# Fitting an antibody to a mixed polar and nonpolar surface

How does an antibody grip a surface where acids, bases and hydrophobic side chains lie close together? Covering a charge means stripping away its water, and a side chain that suits one neighbor may repel the next. That was the problem posed by our target, a secreted protein.

The target sequence: MRMMLKATLDTEKGNEAIRSGRMTEIMKGALERLKPEAAYFGPEGGCRTCWLILDLQDSSQLPPTAEPFFTELNAKIEFTPVMNAEDLQKGISQLSSG

The starting antibody Fv: VH: EVQLVQSGAEVKKPGSSVKVSCKASGYISLTQYIHWVRQAPGQGLEWIGEILFYFGSAKYNQKFKDRATLTVDKSTSTAYMELSSLRSEDTAVYYCARRGEDSMGHYLGVWGQGTLVTVSS VL: DIQMTQSPSSVSASVGDRVTITCKASQSIYDTLAWYQQKPGKSPKLLIYKGNILASGVPSRFSDSGSGTDFTLTISSLQPEDFATYFCQQYYSVLLTFGGGTKVEIK

Computed backbone of the complex, before any changes:
Amino acid sequence: MRMMLKATLDTEKGNEAIRSGRMTEIMKGALERLKPEAAYFGPEGGCRTCWLILDLQDSSQLPPTAEPFFTELNAKIEFTPVMNAEDLQKGISQLSSG
Amino acid sequence: EVQLVQSGAEVKKPGSSVKVSCKASGYISLTQYIHWVRQAPGQGLEWIGEILFYFGSAKYNQKFKDRATLTVDKSTSTAYMELSSLRSEDTAVYYCARRGEDSMGHYLGVWGQGTLVTVSS
Amino acid sequence: DIQMTQSPSSVSASVGDRVTITCKASQSIYDTLAWYQQKPGKSPKLLIYKGNILASGVPSRFSDSGSGTDFTLTISSLQPEDFATYFCQQYYSVLLTFGGGTKVEIK
Repeated sequence: MRMMLKATLDTEKGNEAIRSGRMTEIMKGALERLKPEAAYFGPEGGCRTCWLILDLQDSSQLPPTAEPFFTELNAKIEFTPVMNAEDLQKGISQLSSG
Repeated sequence: EVQLVQSGAEVKKPGSSVKVSCKASGYISLTQYIHWVRQAPGQGLEWIGEILFYFGSAKYNQKFKDRATLTVDKSTSTAYMELSSLRSEDTAVYYCARRGEDSMGHYLGVWGQGTLVTVSS
Repeated sequence: DIQMTQSPSSVSASVGDRVTITCKASQSIYDTLAWYQQKPGKSPKLLIYKGNILASGVPSRFSDSGSGTDFTLTISSLQPEDFATYFCQQYYSVLLTFGGGTKVEIK
């Protein structure tokens, strides 16, 4: 199932990670571990924010997916089911086929 | 259309190294990997490893970890696979491959044309 | 590593036959399986991904069933262009692995 992980970074932990050069290693590690379909970065609400599009098969994958963001960046994590255009079209067509 | 274009066939002596190139057309996203797969004559497909293109970070099949080196040159959009200490059993067609744009998972929708590497005395 | 065991290694069949090929994973991979078709001298071509989704341009006579550890590729009515070698591949692990292949030949 296509899932969006939104990580909102703690400002002090983010500052520390950038200052020490660890931010690049943390992000590289996340990309290697999670192999997301897509990744986006930008400020939201005044905080460094990351959006990863993931394929999760089972709810037991949630803790190992999120834990490094909690421990390394003190991040706030949100998971949201999402669709690309193909997913949306398939879902809509199922409404008419009833 | 994204394409992967590989370097030409090579003939190598045992004990030497080979370096195969794979040039990608178009944009390569932060999350894109280049995979390397080989196929010996009359045999199946064997995954060698992958490289996360933007960071140059590679992972290897354990069988190849001591002899294979994957690298990238971002300025030319080119990935490289080097295999050292060549033996006759390394004679194979070597492919680079990647997932399609915005596809979930690492099923390989885009393949290079393959590079024949022949190892003989 | 996740081992992929594919059987049979070869199949002799006639045009119009129903052909089935099996692929077994050494552990559950859920639906993270792909199938490839390869003709001699050509690169592999993606047929099916996510256990049952046809890649663009793949005819509906190709289908896959199963999840977890056991998967079956079916060609419902074999055509002349379907004589090729077929491979399964798991992408559940970061370490990708392929089945040994199944050659589908003219009887």

Antibody residues carry HC for heavy chain or LC for light chain, and unprefixed residues belong to the target. Numbering runs sequentially along each chain. Every structure and outcome here was computed, and none was confirmed by experiment. Each design was compared with the reference, meaning the best design up to that point.

## CDR-H3 and the charged strands

We begin with HC His106 to Ile and LC Thr32 to Leu. Predicted binding strength was lower than for the starting reference. The histidine had rested against Lys35 and the threonine against Gln57. The variant could not be placed reliably on the target, so its contacts offered no explanation.

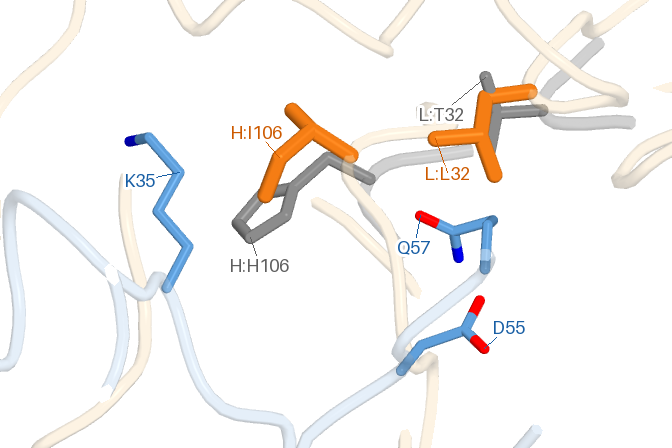
HC His106 to Ile and LC Thr32 to Leu near Lys35, Asp55 and Gln57, with old side chains gray, new ones orange and target residues blue. Each close-up shows one of several predicted models, with close polar atoms joined by dashes; the description keeps to bonds found in a majority of the models.

Next came HC Met104 to Tyr, which seemed to leave modelled affinity lower. Methionine had lain against Arg2, Glu37 and Asp55. No dependable pose emerged for tyrosine, though a rigid ring may have fitted poorly where a flexible chain could bend.

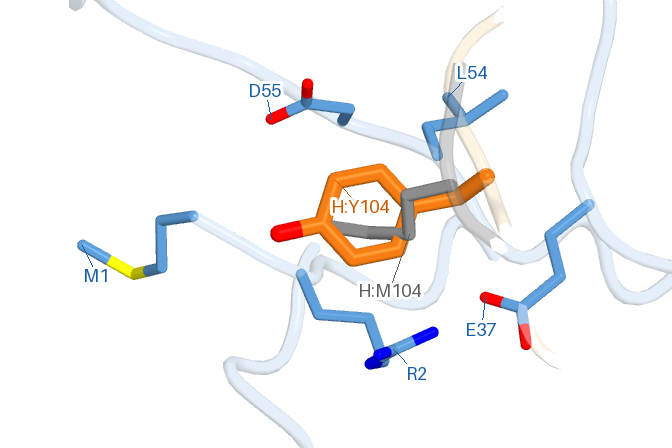
HC Met104 to Tyr beside Arg2, Glu37 and Asp55.

With HC Asp102 to Gly and HC Met104 to Asn, the predicted complex strengthened, and this became the reference. The aspartate had held a negative charge close to Glu37, whereas glycine only grazed the target. Asparagine kept methionine's three neighbors while offering them a polar amide. Relief of repulsion and a better polar match could each have helped, although HC Arg99 lost its hydrogen bond to the Glu37 backbone.

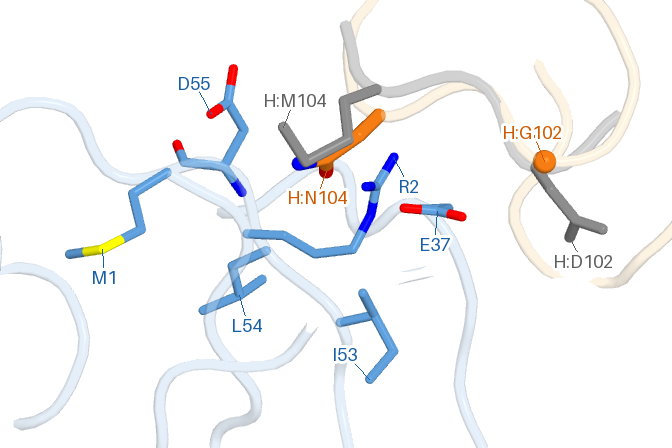
HC Asp102 to Gly and HC Met104 to Asn among Arg2, Glu37, Leu54 and Asp55.

## The aromatic residues facing the helix

For HC Tyr33 to Phe, in CDR-H1, computed binding strength rose above the reference, and the mutation was carried forward. Removing the hydroxyl gave up a hydrogen bond to the Leu31 backbone, while the ring stayed against Lys35. Perhaps that bond had not repaid the cost of taking the hydroxyl out of water.

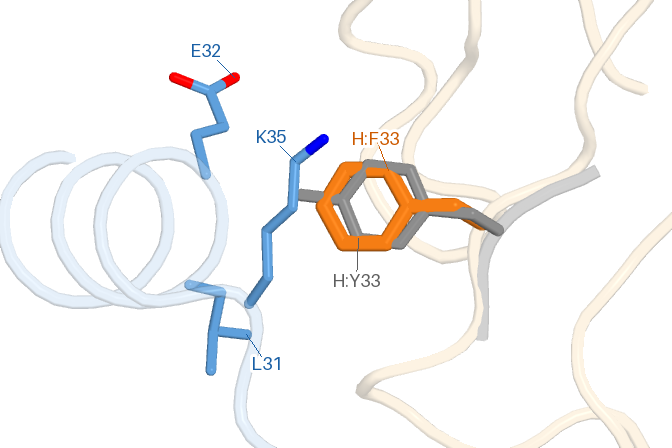
HC Tyr33 to Phe near Leu31, Glu32 and Lys35.

HC Phe55 to Trp, in CDR-H2, appeared to lower predicted affinity. Phenylalanine had covered Thr24, Lys28 and Leu31 along the helix, and tryptophan kept these while also reaching Met27. The contacts alone did not explain the loss.

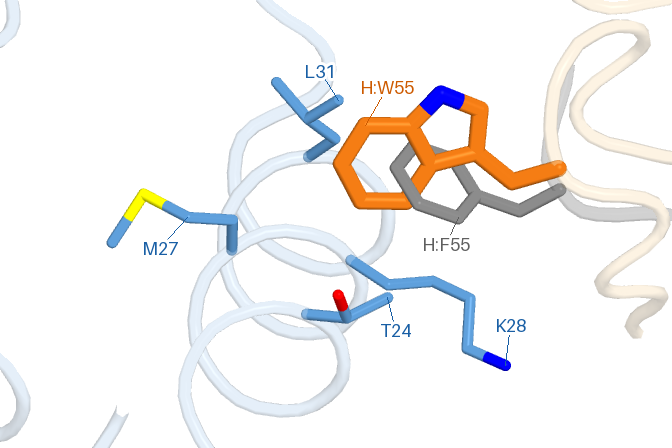
HC Phe55 to Trp against Thr24, Met27, Lys28 and Leu31.

## Around Lys35 and Glu37

Owing to HC Asn104 to Gly and LC Tyr92 to Thr, the modelled complex weakened. Asparagine had nestled among Arg2, Glu37 and Asp55, hydrogen bonding to Glu37, whereas glycine merely brushed Lys35 and Glu37. The LC mutation removed only faint contacts with Gln57 and Gln61, so the missing amide was the likelier cause, though it was not isolated.

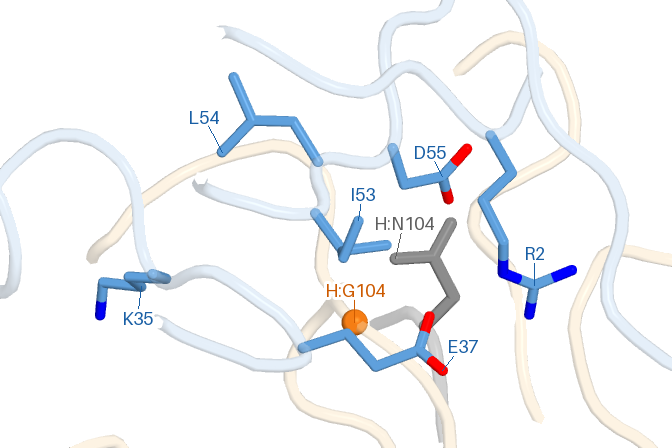
HC Asn104 to Gly near Arg2, Lys35, Glu37 and Asp55.

The next design paired HC Phe33 to Asn with the framework mutation LC Tyr49 to Ser. Its expected binding strength fell far below the reference. Neither new residue held a steady contact, so the packing against Lys35 and a light touch on Glu86 disappeared. HC Ser57 gained contact with Glu32, but hydrogen bonds from HC Thr31 to Glu37 and from LC Val94 to Lys35 were lost. The phenyl ring may have been steadying this whole stretch.

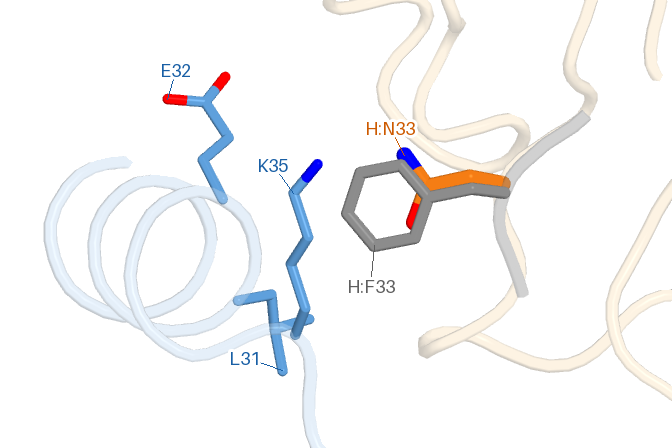
HC Phe33 to Asn beside Leu31, Glu32 and Lys35.

HC Ser103 to Tyr with LC Lys50 to Arg seemed to leave computed affinity lower. Serine had scarcely reached Glu37, whereas tyrosine lay against Arg2, which lost its contact with HC Asn104. In CDR-L2, lysine's salt bridge to Asp55 gave way to an arginine close to the positive Arg2. Keeping a charge did not guarantee keeping its partner.

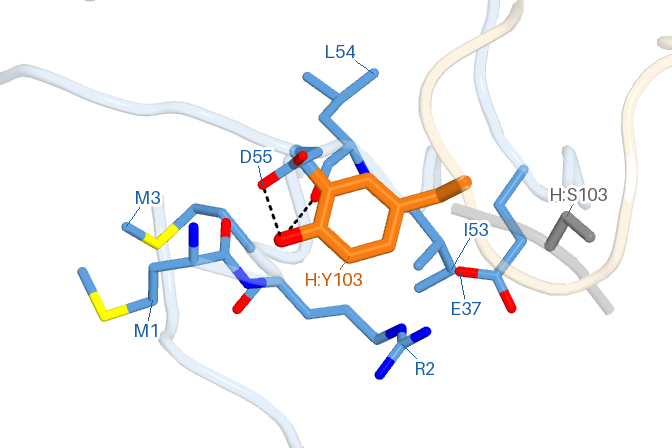
HC Ser103 to Tyr near Arg2, Glu37 and Asp55, with the old binder laid onto the new pose.

## The helix and the neighboring strand

With HC Phe55 to Arg, the predicted complex weakened sharply, and no trustworthy pose remained. A likely reason was that the mutation removed a hydrophobic cover from Leu31 and put a positive charge at a position facing Lys28.

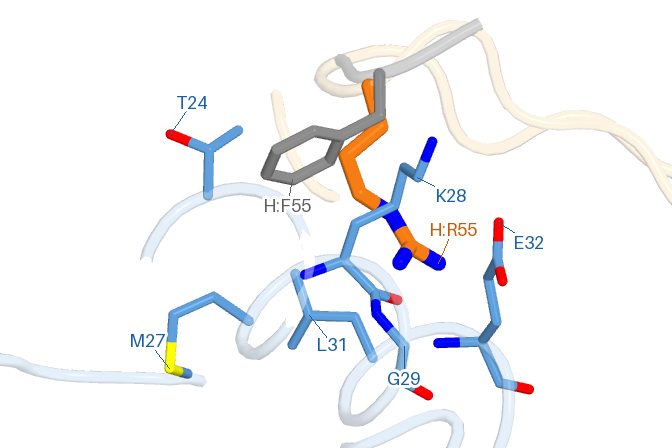
HC Phe55 to Arg near Thr24, Lys28 and Leu31, with the variant laid onto the earlier pose.

Modelled binding strength for HC Gly102 to Trp was lower than for the reference. Where glycine had skimmed Arg2, Glu37 and Asn84, tryptophan settled against Ala38, and HC Asn104 lost its packing with Glu37. The bulky ring may have bought its contact by shifting the loop.

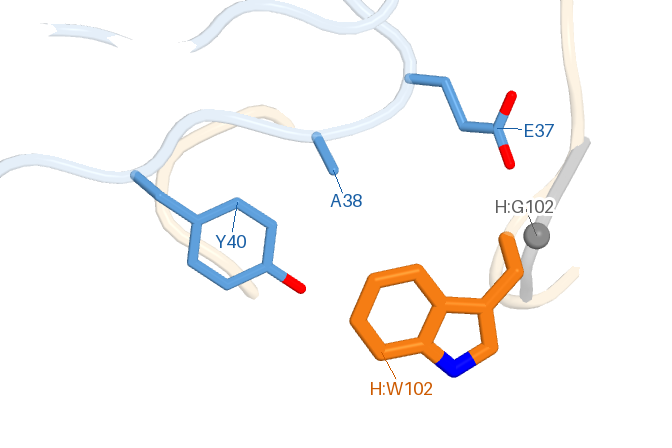
HC Gly102 to Trp beside Glu37, Ala38 and Tyr40.

HC Phe55 to Gln with LC Tyr30 to His left expected affinity much lower. The original rings had engaged separate patches, one on the helix and the other at Gln57 and Asp58. The new pose was too uncertain to read, so either replacement could have contributed.

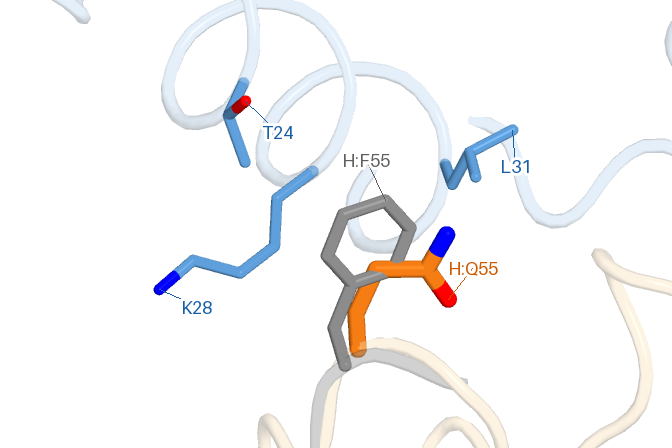
HC Phe55 to Gln near Thr24, Lys28 and Leu31, with the variant superimposed on the earlier pose.

Owing to HC Leu52 to Ile and HC Ser103 to Arg, the computed complex weakened greatly. Leucine had contacted Leu31, and serine had just touched Glu37. With no reliable placement, we could only speculate that branching nearer the backbone spoiled the fit, or that the added charge repelled Arg2.

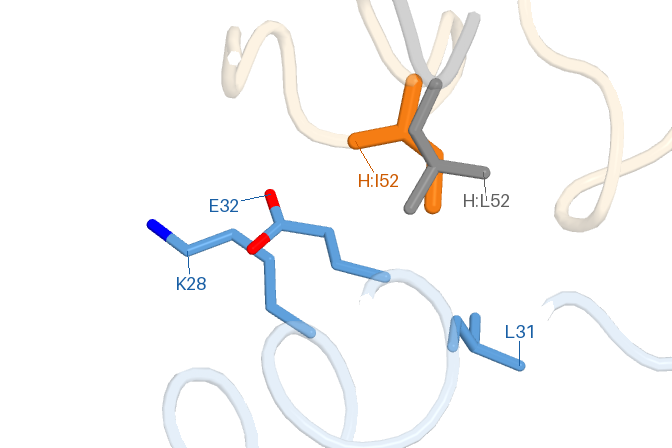
HC Leu52 to Ile facing Lys28, Leu31 and Glu32.

## CDR-H1 and the central contacts

For HC Leu30 to Ile with HC Asn104 to Leu, predicted binding strength was below the reference. Isoleucine kept Leu31 but lost Phe41. The new leucine retained asparagine's neighbors and added Leu54, yet its side chain could not hydrogen bond to Glu37. Either loss might have mattered.

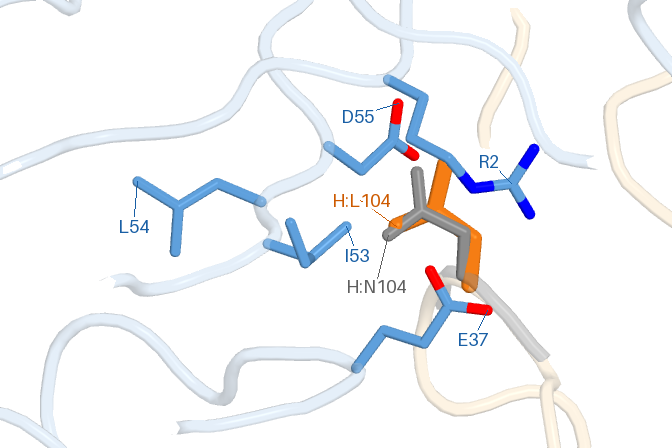
HC Asn104 to Leu among Arg2, Glu37, Leu54 and Asp55.

HC Thr31 to Ser with HC Glu50 to Asp appeared to leave modelled affinity far lower. Threonine had fitted against Pro36, Ala38 and Ala39 while hydrogen bonding to the Glu37 backbone, and glutamate had formed a salt bridge with Lys35. The variant's pose was unresolved, but trimming a carbon from each plausibly cost packing, reach or both.

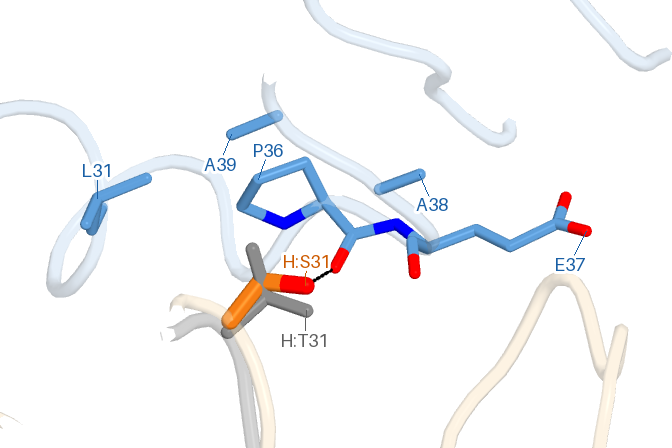
HC Thr31 to Ser beside Pro36, Glu37, Ala38 and Ala39.

## Along CDR-H3

With HC Ser103 to Gln and HC His106 to Gln, the predicted complex strengthened, and both mutations entered the reference. The first position still only brushed Glu37 and the second still leaned on Lys35, while LC Val94 lost its backbone hydrogen bond to Lys35. These contacts did not account for the gain, and neither glutamine could be credited alone.

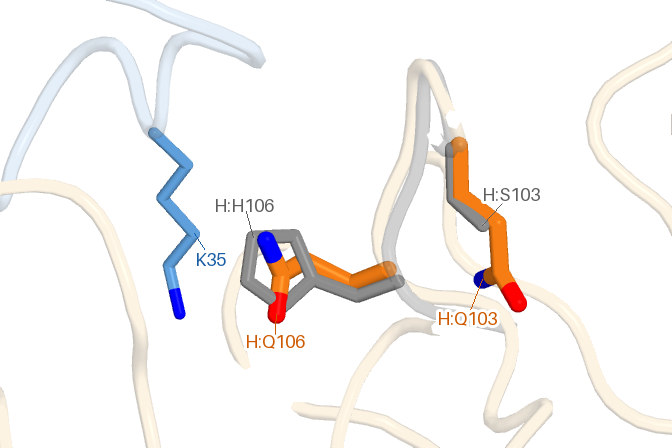
HC Ser103 to Gln and HC His106 to Gln, shown with Lys35.

Computed binding strength for HC Asn104 to Leu with LC Ile53 to Thr was lower than for that reference. Asparagine had been hydrogen bonding to the Leu54 backbone, and leucine lost both this bond and the Glu37 contact. A marginal LC contact with Glu86 also vanished, as did the packing of HC Thr31 against Pro36. The result again suggested a preference for an amide at HC position 104.

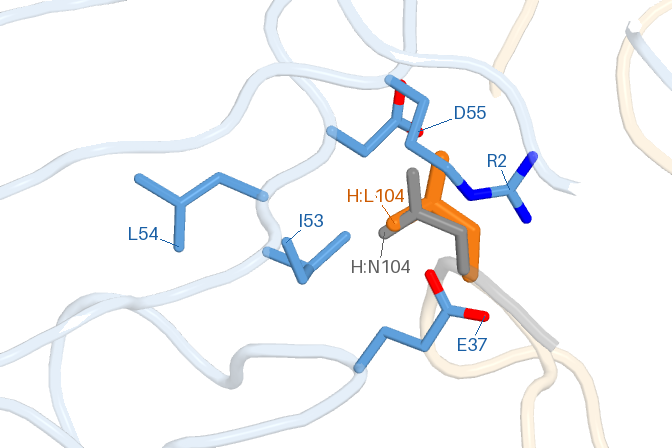
HC Asn104 to Leu near Arg2, Glu37, Ile53, Leu54 and Asp55.

## The interface as a whole

The best design combined HC Tyr33 to Phe, HC Asp102 to Gly, HC Ser103 to Gln, HC Met104 to Asn and HC His106 to Gln. It was predicted to bind far better than the start, with moderate confidence in the modelled interface.

Its sequence: VH: EVQLVQSGAEVKKPGSSVKVSCKASGYISLTQFIHWVRQAPGQGLEWIGEILFYFGSAKYNQKFKDRATLTVDKSTSTAYMELSSLRSEDTAVYYCARRGEGQNGQYLGVWGQGTLVTVSS VL: DIQMTQSPSSVSASVGDRVTITCKASQSIYDTLAWYQQKPGKSPKLLIYKGNILASGVPSRFSDSGSGTDFTLTISSLQPEDFATYFCQQYYSVLLTFGGGTKVEIK

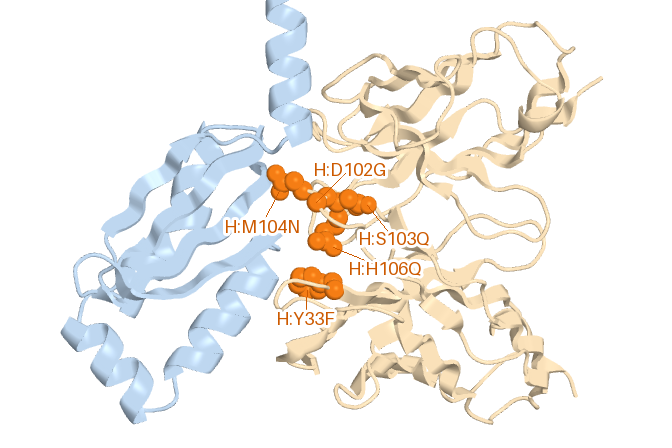
The final complex, with the target pale blue, the binder pale orange and side chains that differ from the start as orange spheres.

So what did this target want? At the helix, the predictions favored hydrophobic cover for Leu31 from HC Leu30, HC Leu52 and HC Phe55. Around Lys35, they favored the plain ring of HC Phe33 and the long acid of HC Glu50, with HC Thr31 holding the adjoining backbone. At the charged strands, they favored neutral residues: a tiny HC Gly102, a hydrogen-bonding HC Asn104, and glutamines at HC positions 103 and 106. LC Lys50 paired with Asp55, and LC Tyr30 covered Gln57 and Asp58.

Many of these preferences rested on paired mutations. Within that limit, the predictions argued against an acid beside Glu37, added positive charge near Arg2 or Lys28, larger rings at HC positions 55, 102 and 104, and shorter side chains at the contacts from Lys35 to Ala39.